The target was ribonuclease VapC.

Target sequence: MIFDTDIFIWVQRGNTKAAALIDGTKDRFLSIQTYMELLQCAKDKQQLRLVKRFISDFRFSVLPLTENIGHRALVYVEEYGLSSGMRAGDAIIAATASENGMPLATGNAKHFKAVKELELKVFKP

Starting nanobody, numbered sequentially along the chain: QLQLVESGGGLVQAGGSMRLSCAASRNIILFLVGWHRQAPGKQRELVAKIGSEFTDYADSVKGRFTISRDNTKNTVYLQMNSLKVEDTAVYYCAAYSLADAYEYWGQGTQVTVSS

Folding the sequences together gives this model.
Amino acid sequence: MIFDTDIFIWVQRGNTKAAALIDGTKDRFLSIQTYMELLQCAKDKQQLRLVKRFISDFRFSVLPLTENIGHRALVYVEEYGLSSGMRAGDAIIAATASENGMPLATGNAKHFKAVKELELKVFKP
Amino acid sequence: QLQLVESGGGLVQAGGSMRLSCAASRNIILFLVGWHRQAPGKQRELVAKIGSEFTDYADSVKGRFTISRDNTKNTVYLQMNSLKVEDTAVYYCAAYSLADAYEYWGQGTQVTVSS
Repeated sequence: MIFDTDIFIWVQRGNTKAAALIDGTKDRFLSIQTYMELLQCAKDKQQLRLVKRFISDFRFSVLPLTENIGHRALVYVEEYGLSSGMRAGDAIIAATASENGMPLATGNAKHFKAVKELELKVFKP
Repeated sequence: QLQLVESGGGLVQAGGSMRLSCAASRNIILFLVGWHRQAPGKQRELVAKIGSEFTDYADSVKGRFTISRDNTKNTVYLQMNSLKVEDTAVYYCAAYSLADAYEYWGQGTQVTVSS
């Protein structure tokens, strides 16, 4: 399962449902887009090190960008950007999930609902 | 704030067994919890750690020590078998999660292995 950025933000806020969702998942993935967003949100070097340590220690696999992911993300922005509010970052996350054939866990389903090939696991905090 | 309280230490003969407990003051779901030890005059070292779906051990304790957790009791255990004099140390429980920038530490429990 691929976790969207907001799931990690809920864990950072101490949300036990988000923690339980991750804890109950064996094969844990995030896109490199999500990883960059988490590192970019770190307030200082201590928090940046904590994010890196968490991803490593809880055995997440970071899914890389590929040529096909870039192309699919472009198509998603063109088709869904105006109608869904999907931004480039969301499109890359969605394309990563679609190209890897994996469900996407998110609390922000509004951006992704229109993507028919995408299996969503909607998180309610 | 997470509080950790170690218990179960004491005196044991070499070859004996002992179980340490680390009781947490609240839910430890998605915490990484580790047992560390510090022998006199030595640096503190990691002994074992437990996450959601994995355990890891220092080479010196593999096959003799087992870390486990009971999330319903918010407790992590260290089962120590085939104890050696070299296992004599203060044992500390430590934990961290993504929700906080801190590692939390207990006060420690003394384990003494006599020959």

Every structure here was computed, and every verdict on binding came from assessing a predicted interface rather than from a measurement.

## Step 1: E103W

The predicted outcome of E103W for engagement of the target was a loss. In the binder's CDR3 loop, Glu103 had formed a salt bridge with target Arg53, whereas the tryptophan variant could not be placed reliably. Losing the charge pair was the likely cause. The starting sequence remained the working design.

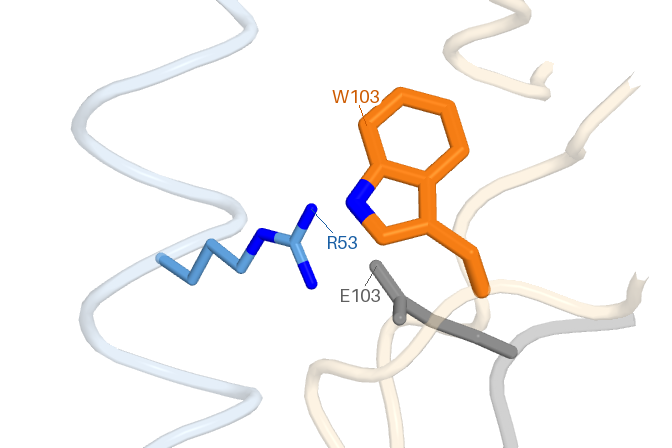
E103W laid onto the earlier pose, with the old side chain in gray, the new one in orange and target Arg53 in blue. Only one of the repeated predictions is pictured each time, with dashes for its possible hydrogen bonds; some don't hold up in repeat predictions, and the text doesn't count them.

## Step 2: L98R

L98R was predicted to leave the binder holding the target far less tightly. Leu98, in CDR3, had rested against target Val11, Gln12, Val51 and Phe54, and with arginine no dependable binding mode emerged. This largely nonpolar patch probably offered little compensation for burying a charge. Leucine was retained.

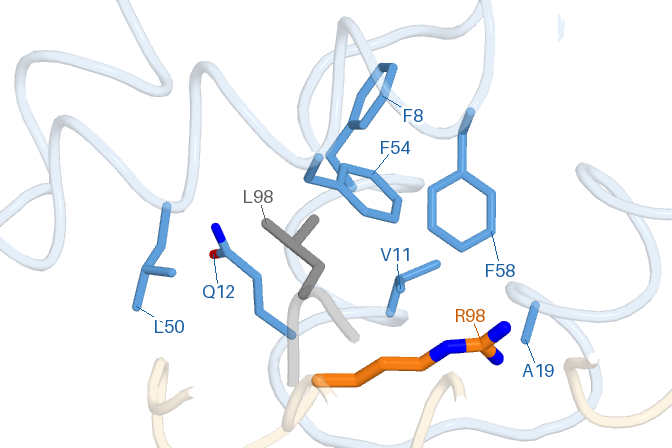
L98R among target residues including Phe8, Val11, Gln12 and Phe54.

## Step 3: S52N/Y96I

Carrying S52N/Y96I, the binder was expected to attach less firmly. Ser52, in CDR2, had touched target Asp23 and hydrogen-bonded to Arg28. Tyr96, in CDR3, had lain against target Leu50, Arg53 and Asp57, with hydrogen bonds to Asp57 and the Arg53 backbone. The variant's placement was uncertain, and either swap could have disturbed these polar contacts. Neither was kept.

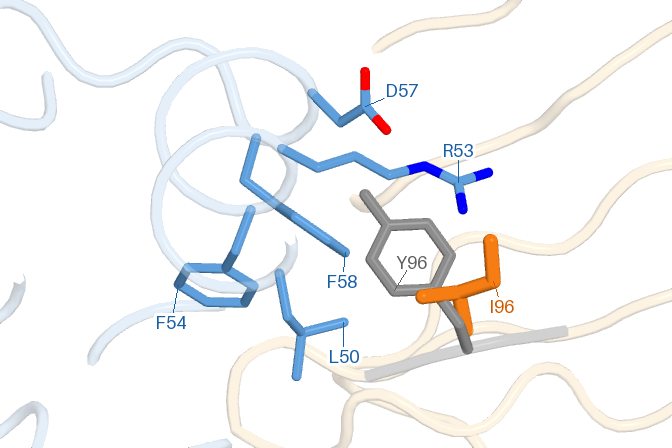
Y96I laid onto the earlier pose beside target Leu50, Arg53, Phe54, Asp57 and Phe58.

## Step 4: Y96L

Benchmarked against the working design, the Y96L variant ranked lower for predicted binding. It gave no trustworthy complex, but it did isolate binder position 96. Leucine preserved hydrophobic character while giving up the ring and hydroxyl, suggesting that a greasy side chain alone could not replace tyrosine and its hydrogen bonds. The swap was dropped.

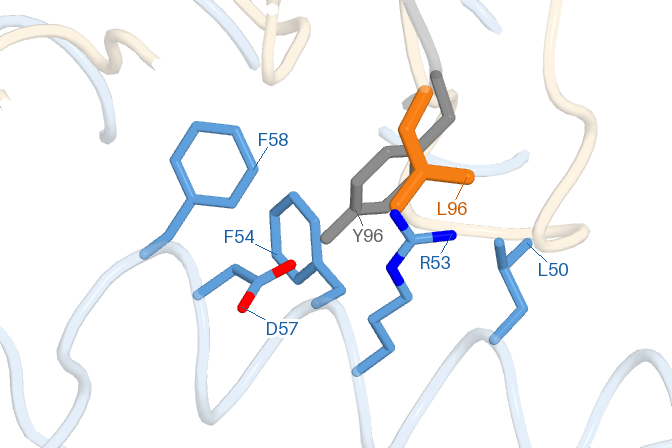
Y96L superimposed on the earlier pose near target Leu50, Arg53, Phe54, Asp57 and Phe58.

## Step 5: Y96R

Per the model, binding moved downward from the working design after Y96R. Arginine could in principle have paired with target Asp57, but the variant found no convincing position. A flexible, charged chain was probably a poor substitute for a ring lying against target Leu50 and the positively charged Arg53. The binder kept Tyr96.

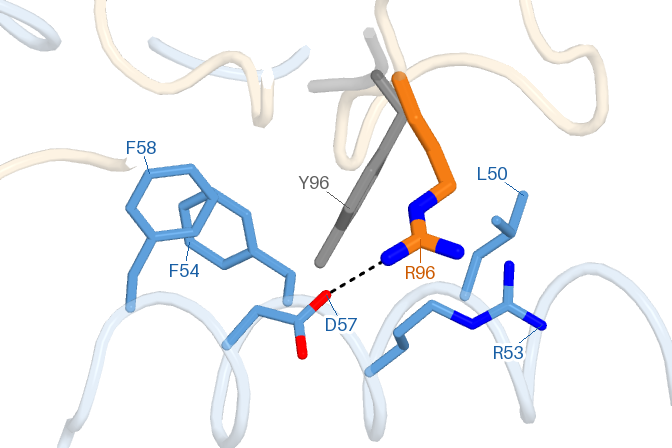
Y96R with target Leu50, Arg53, Phe54, Asp57 and Phe58.

## Step 6: A101H

The A101H variant, set against the working design, was a stronger predicted binder. Ala101, in CDR3, had made a backbone hydrogen bond with target Gln46, and histidine instead leaned on target Gln47. The larger side chain apparently reached surface that a methyl group could not. A101H entered the working design.

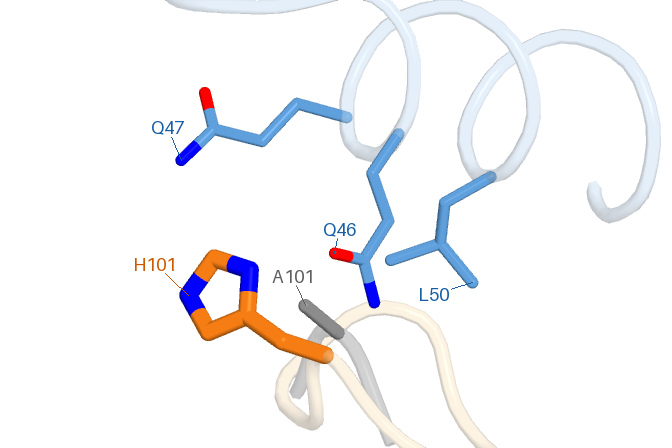
A101H beside target Gln46, Gln47 and Leu50.

## Step 7: H101L

For engagement of the target, the computed outcome of H101L was an improvement. Leucine kept histidine's contact with target Gln47 and added Leu50 and Val51, whose aliphatic side chains plausibly suited it better than they did a polar ring. Elsewhere, binder Ser52 gained contact with target Phe58, and binder Leu98 with target Phe8. Leu101 was carried forward.

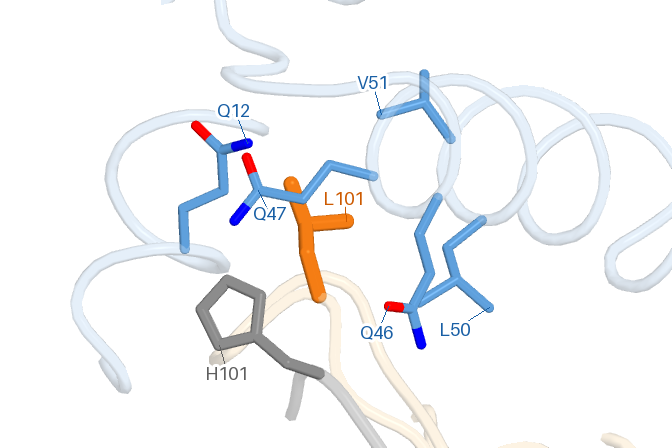
H101L with target residues including Gln47, Leu50 and Val51.

## Step 8: L32G/L98D

In the prediction, L32G/L98D left the binder gripping the target much less tightly. Leu32, in CDR1, had touched target Asp57 and Phe58, while binder Leu98 had nestled against target Phe8, Val11, Gln12 and Phe54. No reliable arrangement was found for the variant. Glycine removed a side chain and aspartate brought charge to a mostly nonpolar site. The latter echoed L98R, although the two effects could not be separated. Both swaps were discarded.

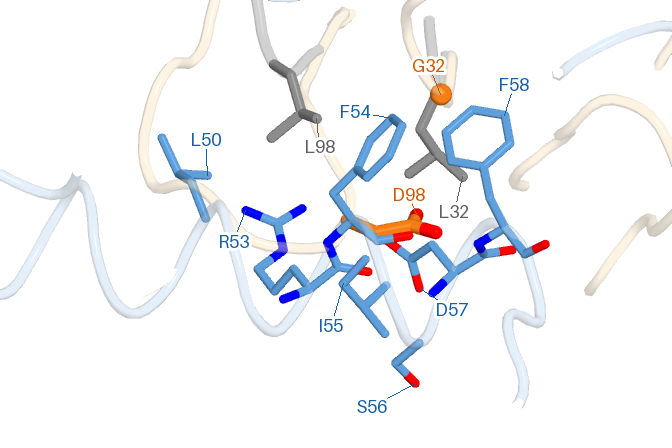
L32G/L98D laid onto the earlier pose, with target residues including Phe54, Asp57 and Phe58.

## Step 9: S52T

With S52T, the binder was predicted to attach far less firmly. In the working design, Ser52 had hydrogen-bonded to target Asp23 and Arg28 and fitted against Asp23 and Phe58. Threonine retained only the hydrogen bond to Asp23, and binder Tyr96 lost its bond to the backbone of target Phe54. So large a penalty for one added methyl group suggested a tight site, where extra bulk shifted the binder. Serine stayed.

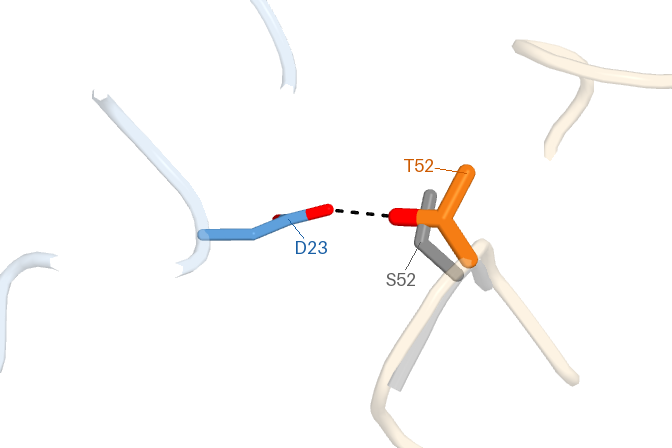
S52T beside target Asp23, with the old binder laid onto the new pose.

## Step 10: A99R

Compared with the working design, the A99R variant ranked higher for modelled binding. Ala99, in CDR3, had only grazed target Val11 and Gln12, whereas arginine reached Gly14 in a target loop. Binder Asp56 also regained a salt bridge with target Arg59 seen in the starting complex, while binder Phe54 lost contact with target Asp57. The new arginine formed no salt bridge itself, so the benefit may have come from its reach or from adjustments elsewhere. The swap was adopted.

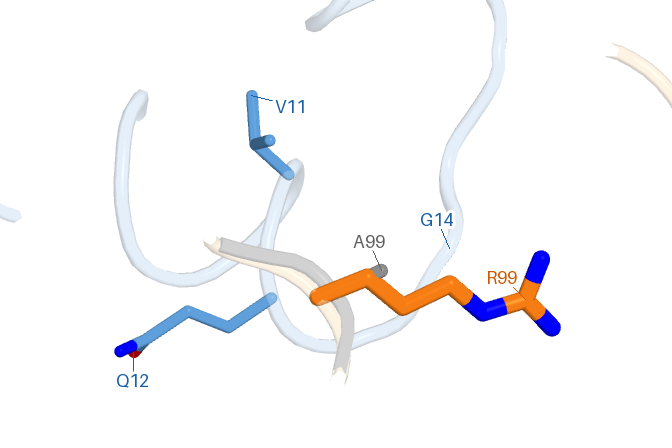
A99R near target Val11, Gln12 and Gly14.

## Step 11: L98R

Modelled binding moved sharply downward when L98R was made in the updated working design. Binder Leu98 had been in contact with target Phe8, Gln12 and Phe54, and the arginine variant again could not be positioned with confidence. The gains at binder positions 99 and 101 had apparently made this site no more hospitable to charge. Leu98 remained.

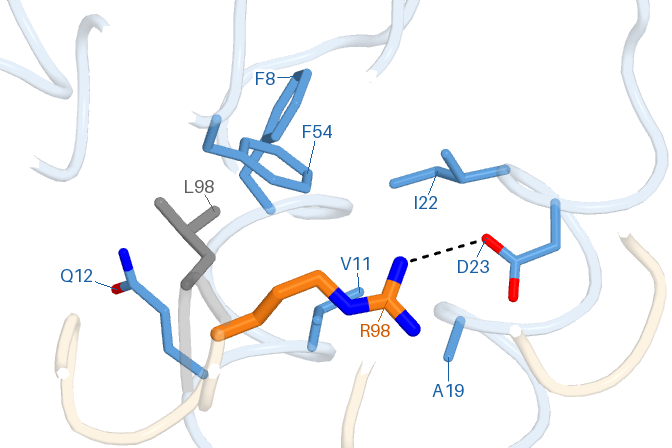
L98R with target residues including Phe8, Val11, Gln12 and Phe54.

## Step 12: L32A/G51A

Set against the working design, the L32A/G51A variant was computed to be a stronger binder. Shortening binder Leu32 gave up contact with target Asp57 but preserved that with Phe58. In CDR2, Gly51 had scarcely reached target Phe58, whereas alanine met both Asp57 and Phe58. Binder Phe54 also gained contact with target Phe58. Redistributing bulk may have improved the fit around this ring, though neither swap could be credited alone. Both joined the working design.

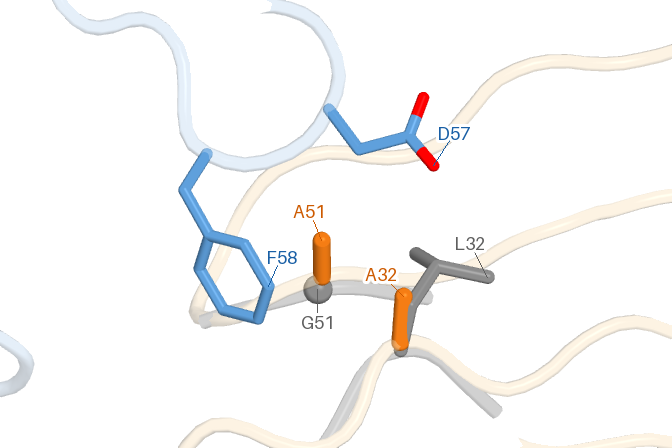
L32A/G51A beside target Asp57 and Phe58.

## Step 13: A51L/Y96I

The predicted result of A51L/Y96I was a large loss of engagement. Binder Leu51 touched target Asp57 and Phe58, as alanine had. Binder Ile96 still met target Leu50 and Arg53, but lacked tyrosine's contact with target Phe54 and its hydrogen bonds to Asp57 and the Arg53 and Phe54 backbones. Packing was also lost between binder Lys49 and target Asp57, and between binder Phe54 and target Phe58. The missing hydrogen bonds were consistent with the earlier losses at position 96, although crowding by Leu51 could have contributed. The pair was rejected.

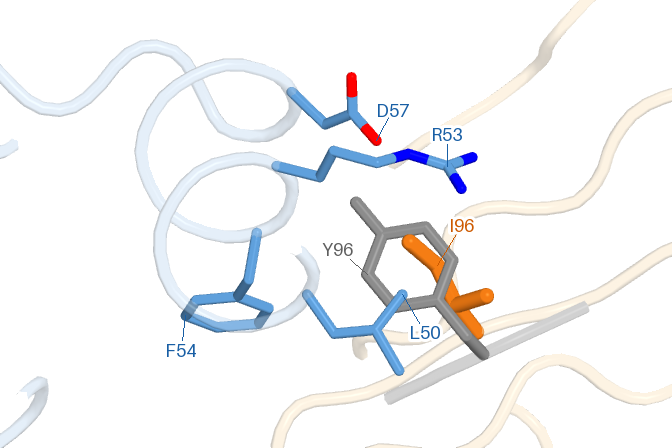
Y96I with target Leu50, Arg53, Phe54 and Asp57.

## Step 14: A32T

A32T was expected to leave the binder holding the target about as tightly as before. Threonine exchanged alanine's contact with target Phe58 for packing and a hydrogen bond with Asp57. Meanwhile, binder Lys49 lost its packing against target Asp57, binder Glu53 its salt bridge to target Arg28, and binder Tyr96 its bond to the target Arg53 backbone. Gains and losses appeared to cancel, and Ala32 was kept.

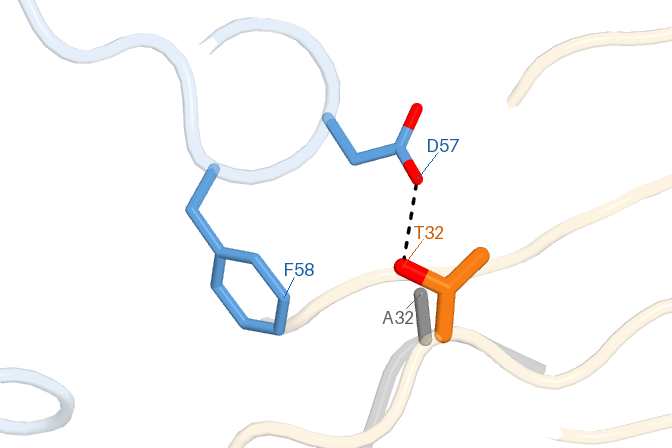
A32T next to target Asp57 and Phe58.

## Step 15: A32V

Carrying A32V, the binder was predicted to attach with roughly equal firmness. Valine touched target Asp57 as well as Phe58. However, binder Tyr96 lost its hydrogen bonds to the target backbone, and binder Asp56 came close to the like-charged target Asp57. These costs may have offset the added packing. The working design was unchanged.

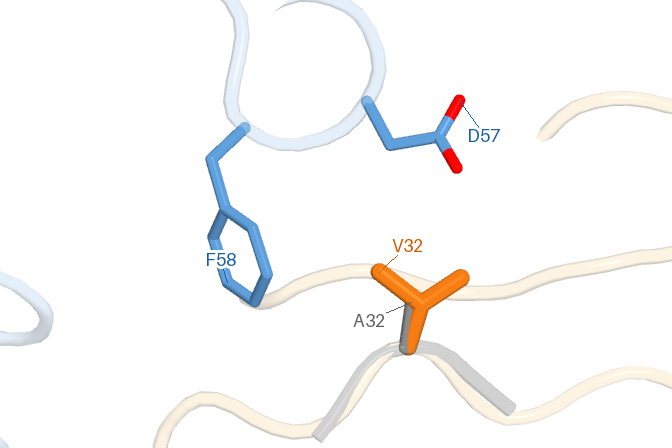
A32V alongside target Asp57 and Phe58.

## Step 16: L30M

Benchmarked against the working design, the L30M variant ranked about equally for predicted binding. Leu30, in CDR1, had sat among target Val11, Ala19, Ile22, Asp23, Phe54 and Phe58, and methionine kept these contacts except for Asp23 and Phe54. Binder Ile29 parted from target Ala19 and Asp23, and binder Ala32 from target Phe58. In return, binder Phe54 reached target Arg28, and binder Arg99 reached target Gln12. The pocket seemed to accept another hydrophobic side chain of similar size without benefit, so Leu30 stayed.

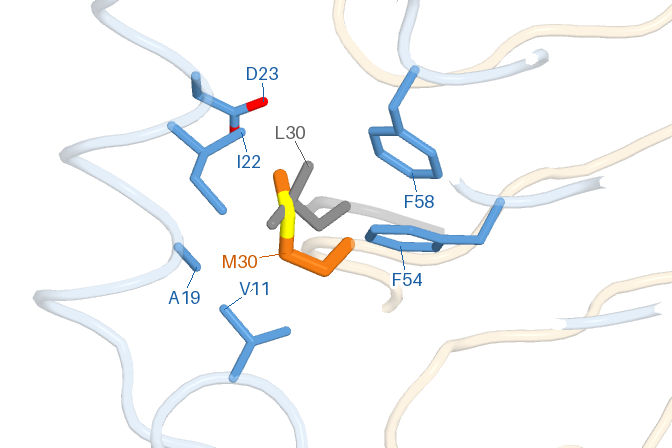
L30M among target Val11, Ala19, Ile22, Asp23, Phe54 and Phe58.

## What the predictions favored

The best design of the series carried L32A/G51A/A99R/A101L. It ranked far above the start for predicted binding, and its interface was modelled with confidence.

Final sequence: QLQLVESGGGLVQAGGSMRLSCAASRNIILFAVGWHRQAPGKQRELVAKIASEFTDYADSVKGRFTISRDNTKNTVYLQMNSLKVEDTAVYYCAAYSLRDLYEYWGQGTQVTVSS

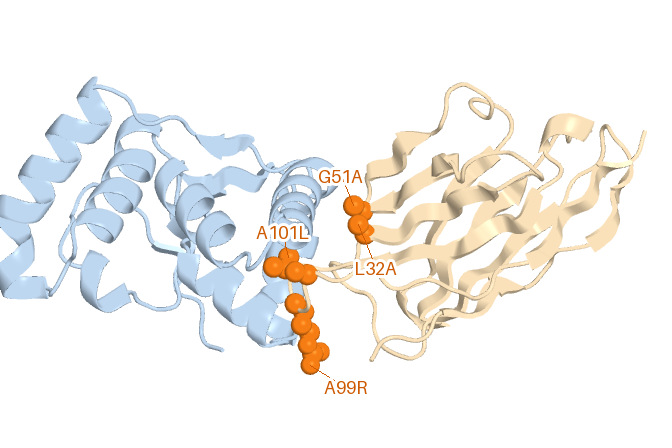
The whole final complex, with the target in pale blue, the binder in pale orange and the side chains that differ from the start as orange spheres.

The predictions favored a binder that covered the nonpolar faces of the target's helices with hydrophobic side chains. Leucine or methionine suited binder position 30, against target Val11, Ala19, Ile22 and Phe58. Leucine suited position 98, against target Phe8, Val11 and Phe54, and position 101, against target Leu50 and Val51. At binder position 99, arginine was preferred to alanine, perhaps for its reach.

They also favored particular polar partners. Binder Tyr96 combined packing with hydrogen bonds to target Asp57 and the nearby backbone, and the small binder Ser52 linked target Asp23 and Arg28. Binder Lys49, Glu53, Asp56 and Glu103 paired with target Asp57, Arg28, Arg59 and Arg53, respectively, although only Glu103 was tested by a swap. Around target Phe58, alanines at binder positions 32 and 51 did well together, and threonine or valine at 32 did about as well.

The changes to avoid, on these predictions, were introducing charge at binder position 98, replacing Tyr96, adding a branch at Ser52 and trading the charge of Glu103 for aromatic bulk.